# Side-chain replacements in a minibinder for VirB1

The target was the type IV secretion system protein VirB1, from Gammaproteobacteria.

Target sequence: MISTAAFLALAMQCAPDVAPDTLSRIVKTESGFNPWAIGVVGKPLSRQPRTKEEALNAIKQLDKRNANFSIGLAQINRQYFDVKEAESIFSPCTNLKMGSDILKDCYSRALKSGDSEQQALRKSFSCYYSGNYTRGFKKENNSTSYVERVVAANTTNIKVPALGDETVKEPSSQRDTPVYDAWDVLQQYPKYSQPEKSSSEPAAEKINEEKTDVKS

Starting binder sequence: MSEEERKREERLRRLKERAIEKLADLELEVEENKDFTKEEEEEIFELFTEAFAAILSIKPPPKD

All structures and outcomes described here were computed, and remain predictions that no measurement has verified.

1. Following L56→F, the binder was predicted to hold the target less tightly. In the starting design, L56 sat on the binder's second helix and lay against A9 and M12 of a target helix. Phenylalanine kept the position hydrophobic, but the variant could not be placed reliably on the target. A broad, rigid ring may have fitted that spot less well than leucine's branched tip. The starting sequence remained the working design.

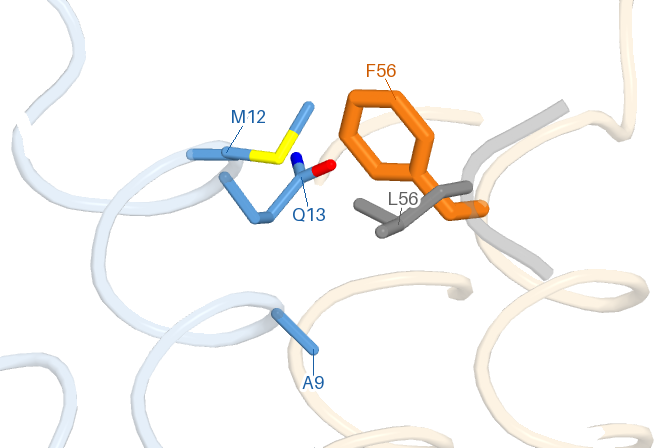
L56→F laid onto the earlier pose near target A9, M12 and Q13, with the old side chain gray, the new one orange and the target's residues blue. Only one of the repeated predictions is pictured each time, with dashes for its possible hydrogen bonds; the description keeps to bonds found in a majority of the models.

2. With F52→L, predicted recognition of the target deteriorated sharply. One turn before L56, the binder's F52 covered the target's A5, A6 and A9, whereas the leucine variant had no dependable docking position. Alanines make a low, nonpolar surface, and a large flat ring probably covered it in a way that leucine could not. F52 was kept.

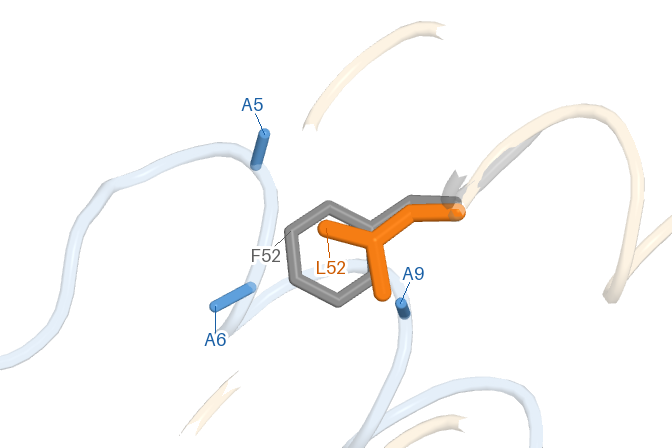
F52→L beside target A5, A6 and A9.

3. Applied to the working design, E17→D + E27→V + L28→Y strongly disfavored modelled binding. All three sat on the binder's first helix. E17 had rested against target Q13, C14 and C93 and formed a salt bridge with K97. E27 had hydrogen-bonded to target S3, and L28 had leaned on M1 and I2. The variant shortened one acid, removed another and added a bulky ring, leaving its placement uncertain. No single replacement could be blamed, and none was kept.

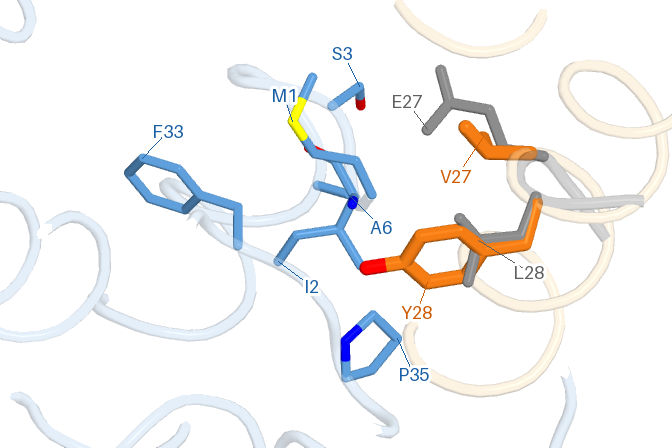
L28→Y and E27→V laid onto the earlier pose near target M1, I2, S3 and P35.

4. The computed grip of the E21→I variant on the target loosened. From the first helix, E21 had hydrogen-bonded to target S91 and the backbone of C93 while resting against P92. Isoleucine's side chain cannot form hydrogen bonds, which plausibly explains why no trustworthy arrangement of the complex emerged. The glutamate stayed.

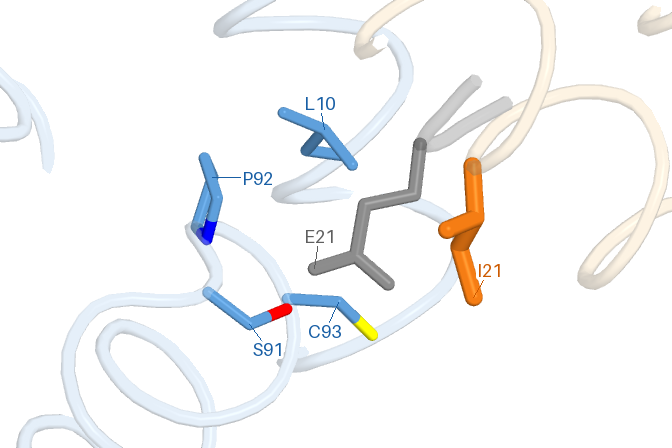
E21→I near target L10, S91, P92 and C93.

5. After R13→H + K16→L + L28→M, the binder was expected to bind much less tightly. On the first helix, R13 had been close to the like-charged target K97, K16 had lain along target Q13, and L28 had met M1 and I2. Any relief from repulsion was evidently not enough, and the variant's position on the target was unresolved. The three effects could not be separated, and the set was dropped.

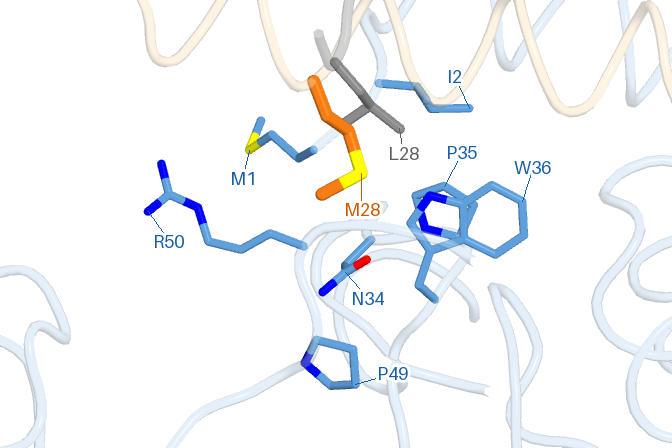
L28→M near target M1, I2, P35 and W36.

6. When F48→I was made, predicted recognition improved. Neither the phenylalanine nor the isoleucine at this second-helix position kept a consistent contact with the target, so the interface did not explain the gain. A change in how the binder's own helices fitted together is one possibility. This variant became the working design.

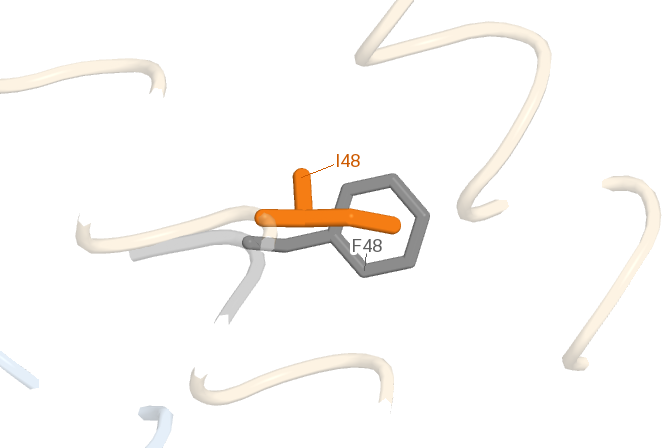
F48→I, with no target residue close enough to be drawn.

7. Added to the new working design, A24→V favored binding in the prediction. On the first helix, A24 had only grazed target A6 and L10, while valine settled properly against L10. Its extra methyl groups probably filled a small hydrophobic gap. That appeared to outweigh the contacts lost between binder E21 and target P92 and between binder L28 and target M1. V24 was carried forward alongside I48.

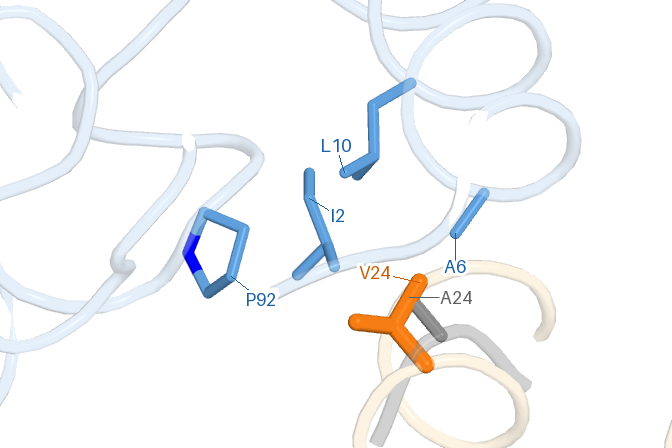
A24→V among target I2, A6, L10 and P92.

8. The modelled grip of the L28→A + E31→M + L56→R variant loosened greatly. L28 had been resting on target I2, E31 on the same helix had just brushed M1, and L56 now lay against A9 and Q13. The variant had no well-defined place on the target. Trimming one leucine and exchanging the other for a charged residue could each have cost hydrophobic contact, but neither was tested alone here. All three replacements were discarded.

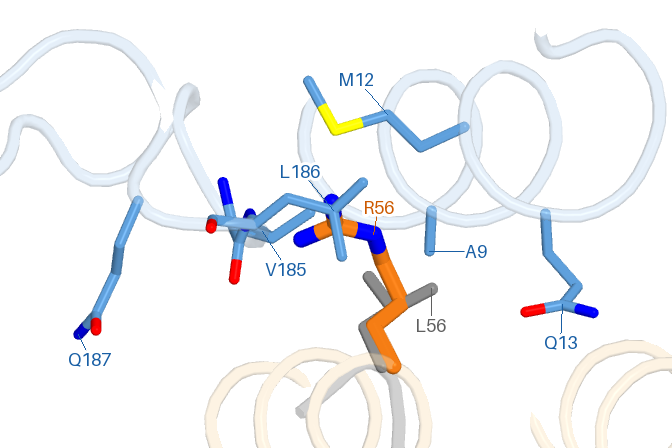
L56→R laid onto the earlier pose near target A9, M12 and Q13.

9. Following L28→I, the binder was predicted to bind about as tightly as the working design. Isoleucine kept the contact with target I2 and also reached the loop residues P35 and W36. Binder V24 picked up target A6 and P92, and binder E32 hydrogen-bonded to W36, but E21 lost its hydrogen bonds to S91 and the C93 backbone. The gains and losses may have cancelled out. L28 was retained.

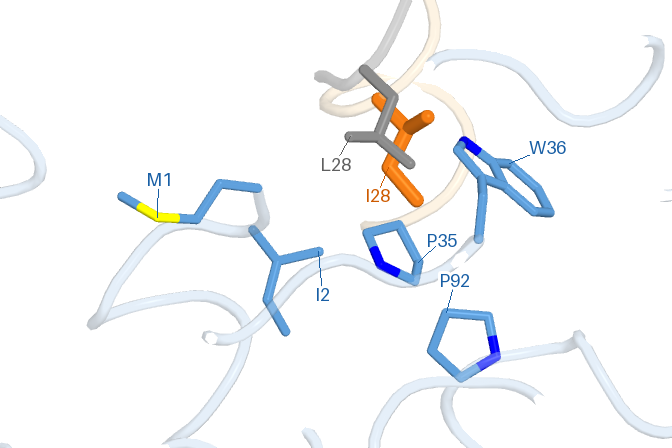
L28→I among target M1, I2, P35 and W36.

10. With E17→H + I20→F + E27→N, computed recognition deteriorated badly. I20, on the first helix, had nestled against target A9, L10 and Q13, and a ring there may have been too bulky. However, the variant also removed the acid that paired with target K97 and altered the hydrogen-bond partner of S3. With no reliable model of the complex, the cause stayed open. The working design was unchanged.

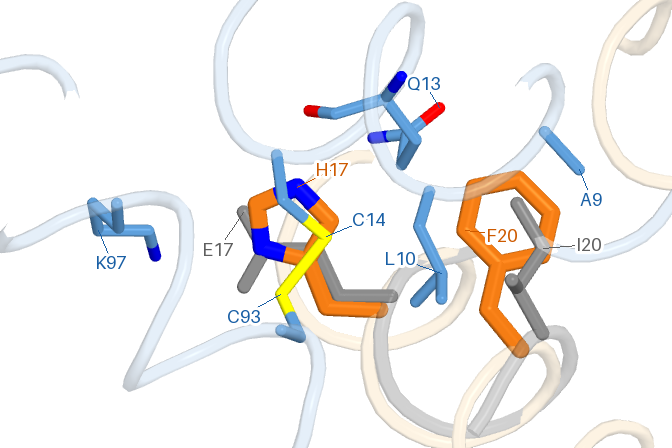
E17→H and I20→F laid onto the earlier pose near target A9, L10, Q13, C93 and K97.

11. Applied to the working design, V24→T disfavored predicted binding. Threonine has nearly valine's shape, with a hydroxyl in place of one methyl, and it rested on target P92 instead of L10. Binder E31 gained a hydrogen bond to the target's M1 backbone, and E32 gained one to W36 along with a contact to T51. E21 lost its bond to the C93 backbone. The new contacts did not compensate, suggesting that a fully nonpolar neighbor suited L10 better. V24 stayed.

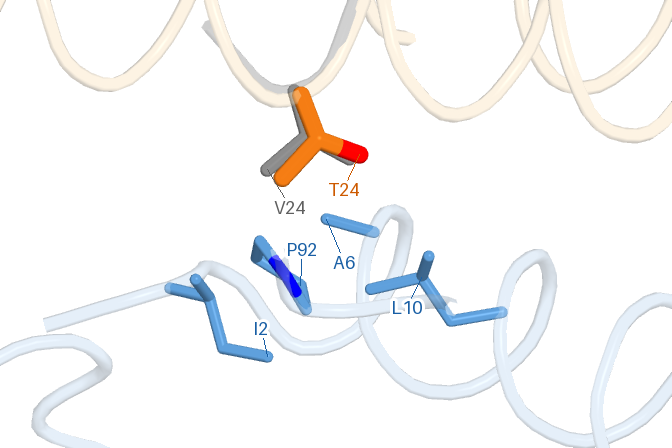
V24→T among target I2, A6, L10 and P92.

12. The expected grip of the I20→V variant neither tightened nor loosened appreciably. Although a carbon smaller, valine still met target A9, L10 and Q13, which probably explains the tolerance. Elsewhere, binder V24 reached P92, and E31 and E32 hydrogen-bonded to the M1 backbone and W36, respectively. Binder R13 and E17 lost contacts with target Q13, and E21 lost its bond to S91. With no clear advantage, I20 was kept.

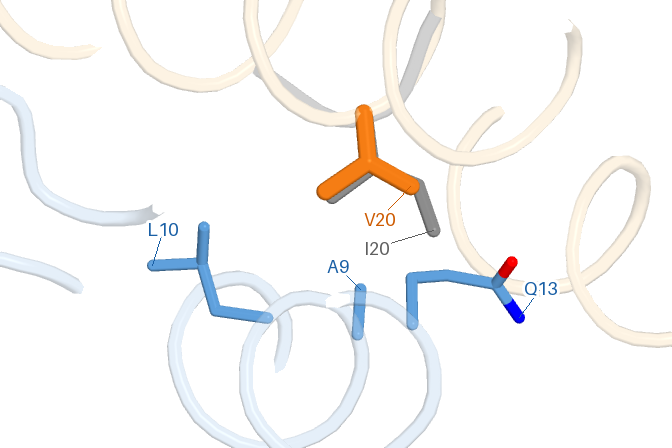
I20→V near target A9, L10 and Q13, with the old binder laid onto the new pose.

13. After L56→K, the binder was predicted to bind far less tightly. Leucine had been lying against target A9 and Q13, whereas lysine touched only M12, and binder E21 lost its hydrogen bond to the C93 backbone. A flexible chain with a charged tip was probably a poor cover for the nonpolar surface around A9. The replacement was not adopted.

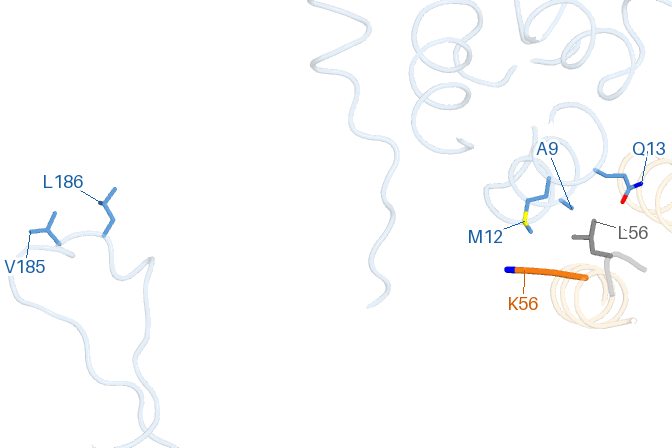
L56→K near target A9, M12 and Q13.

14. When E17→A was made, modelled recognition deteriorated. Glutamate's contacts with target Q13, C14 and C93 and its salt bridge to K97 gave way to a faint touch on Q13. Binder R13 was also no longer close to the like-charged K97, but that did not rescue the variant. Alanine seemingly offered too little in place of what it removed, having neither reach nor a polar group. E17 remained.

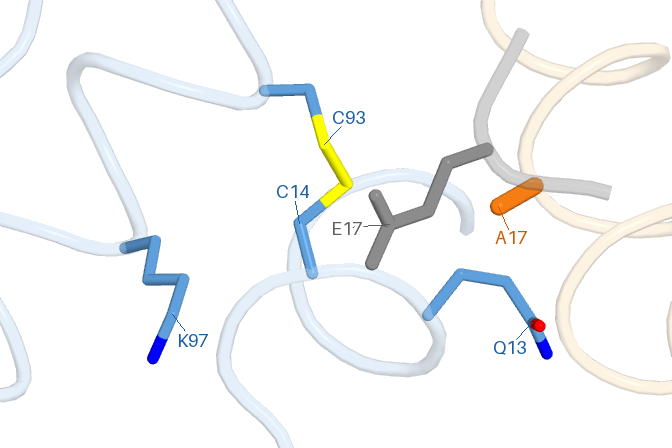
E17→A near target Q13, C14, C93 and K97.

15. Introduced into the working design, I20→E heavily disfavored computed binding. It put a carboxylate where isoleucine had sat against target A9, L10 and Q13, and the binder no longer docked convincingly. Burying a charge beside nonpolar residues is costly, a likely reason why glutamate fared so differently from valine. Isoleucine was retained.

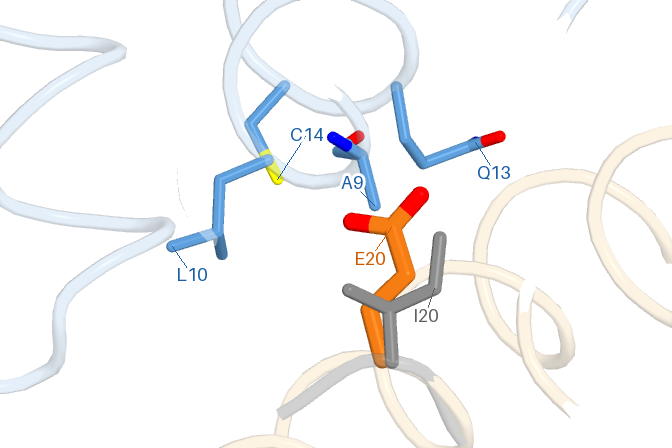
I20→E laid onto the earlier pose near target A9, L10, Q13 and C14.

16. The predicted grip of the E17→S + E21→D + D64→N variant tightened. Serine gave up glutamate's contacts with target C14 and C93 and the K97 salt bridge, but hydrogen-bonded to Q13. The shorter D21 preserved the hydrogen bonds to S91 and the C93 backbone, and still rested against C93. Position 64, at the binder's tail, made no lasting target contact in either form. Binder L28 also gained a contact with W36, and R13 was no longer close to K97. Short polar side chains may have let the first helix seat better, though no replacement could be credited individually. All three entered the working design.

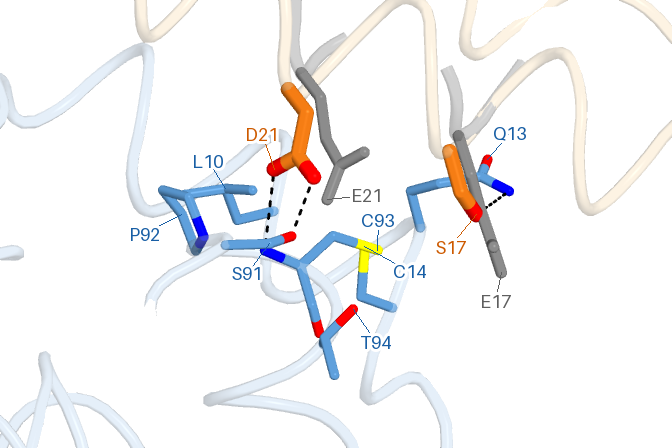
E21→D and E17→S near target Q13, C14, S91, P92 and C93.

17. Following L28→V, the binder was expected to bind about as tightly as the working design. Leucine had been resting against target I2, P35 and W36, which the smaller valine only skimmed, while binder E27 gained a hydrogen bond to the S3 backbone. Together with the isoleucine result, this suggested that the position tolerated a range of branched hydrophobic residues. L28 stayed.

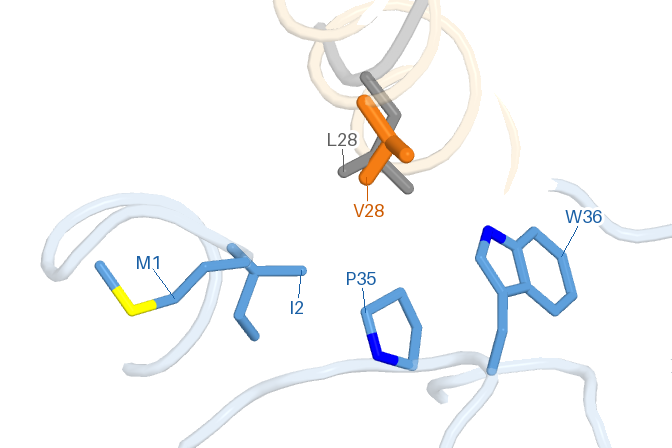
L28→V among target M1, I2, P35 and W36.

18. With L56→K made in the updated working design, predicted recognition deteriorated steeply. Leucine had spanned target A9, M12 and Q13, and lysine again met only M12. This time no contacts were lost elsewhere, strengthening the inference that the penalty arose at position 56 itself. The leucine was kept.

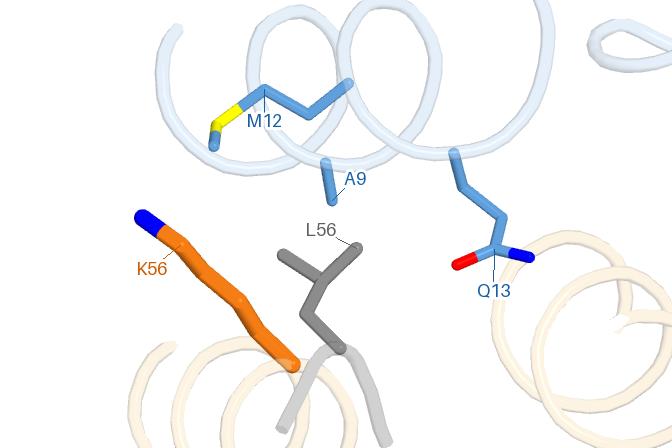
L56→K beside target A9, M12 and Q13.

The best design overall was variant 16, carrying E17→S + E21→D + A24→V + F48→I + D64→N relative to the start. It was predicted to bind far better than the starting design, with a confidently modelled interface.

Final binder sequence: MSEEERKREERLRRLKSRAIDKLVDLELEVEENKDFTKEEEEEIFELITEAFAAILSIKPPPKN

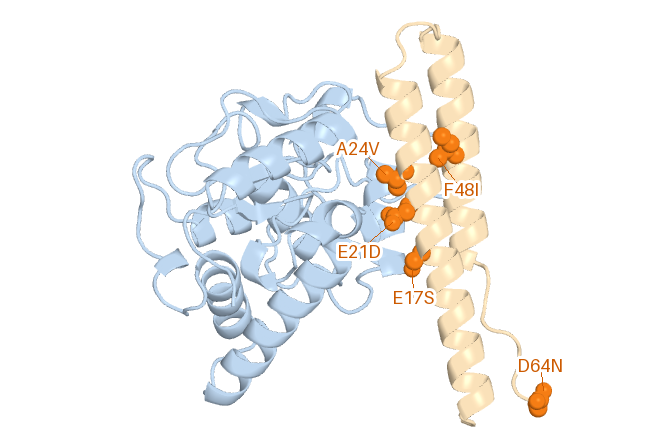
The whole final complex, with the target pale blue, the binder pale orange and the side chains that differ from the start shown as orange spheres.

For this target, the predictions favor a hydrophobic cover over the helix running from A5 to Q13, supplied by both binder helices. That means an aromatic ring at binder position 52 over target A5, A6 and A9, and leucine at 56 against A9, M12 and Q13. It also means isoleucine or valine at 20 against A9, L10 and Q13, and valine at 24 against L10. Leucine, isoleucine and valine all serve at 28, near the target's I2, P35 and W36. Away from the interface, isoleucine is preferred to phenylalanine at 48.

Around that core, the predictions favor hydrogen bonds. An acid at binder position 21 engages target S91 and the C93 backbone, while E27 meets S3. Binder S17 and the backbone of R13 bond to target Q13, with K16 lying alongside. The pairing of S17 with D21 was favored as part of a combined change, and it needed no salt bridge to K97.

The predictions argue against glutamate at 20, lysine or phenylalanine at 56, leucine at 52 and threonine at 24. They also disfavor removing the polar group at 17 or 21, as alanine and isoleucine did, respectively.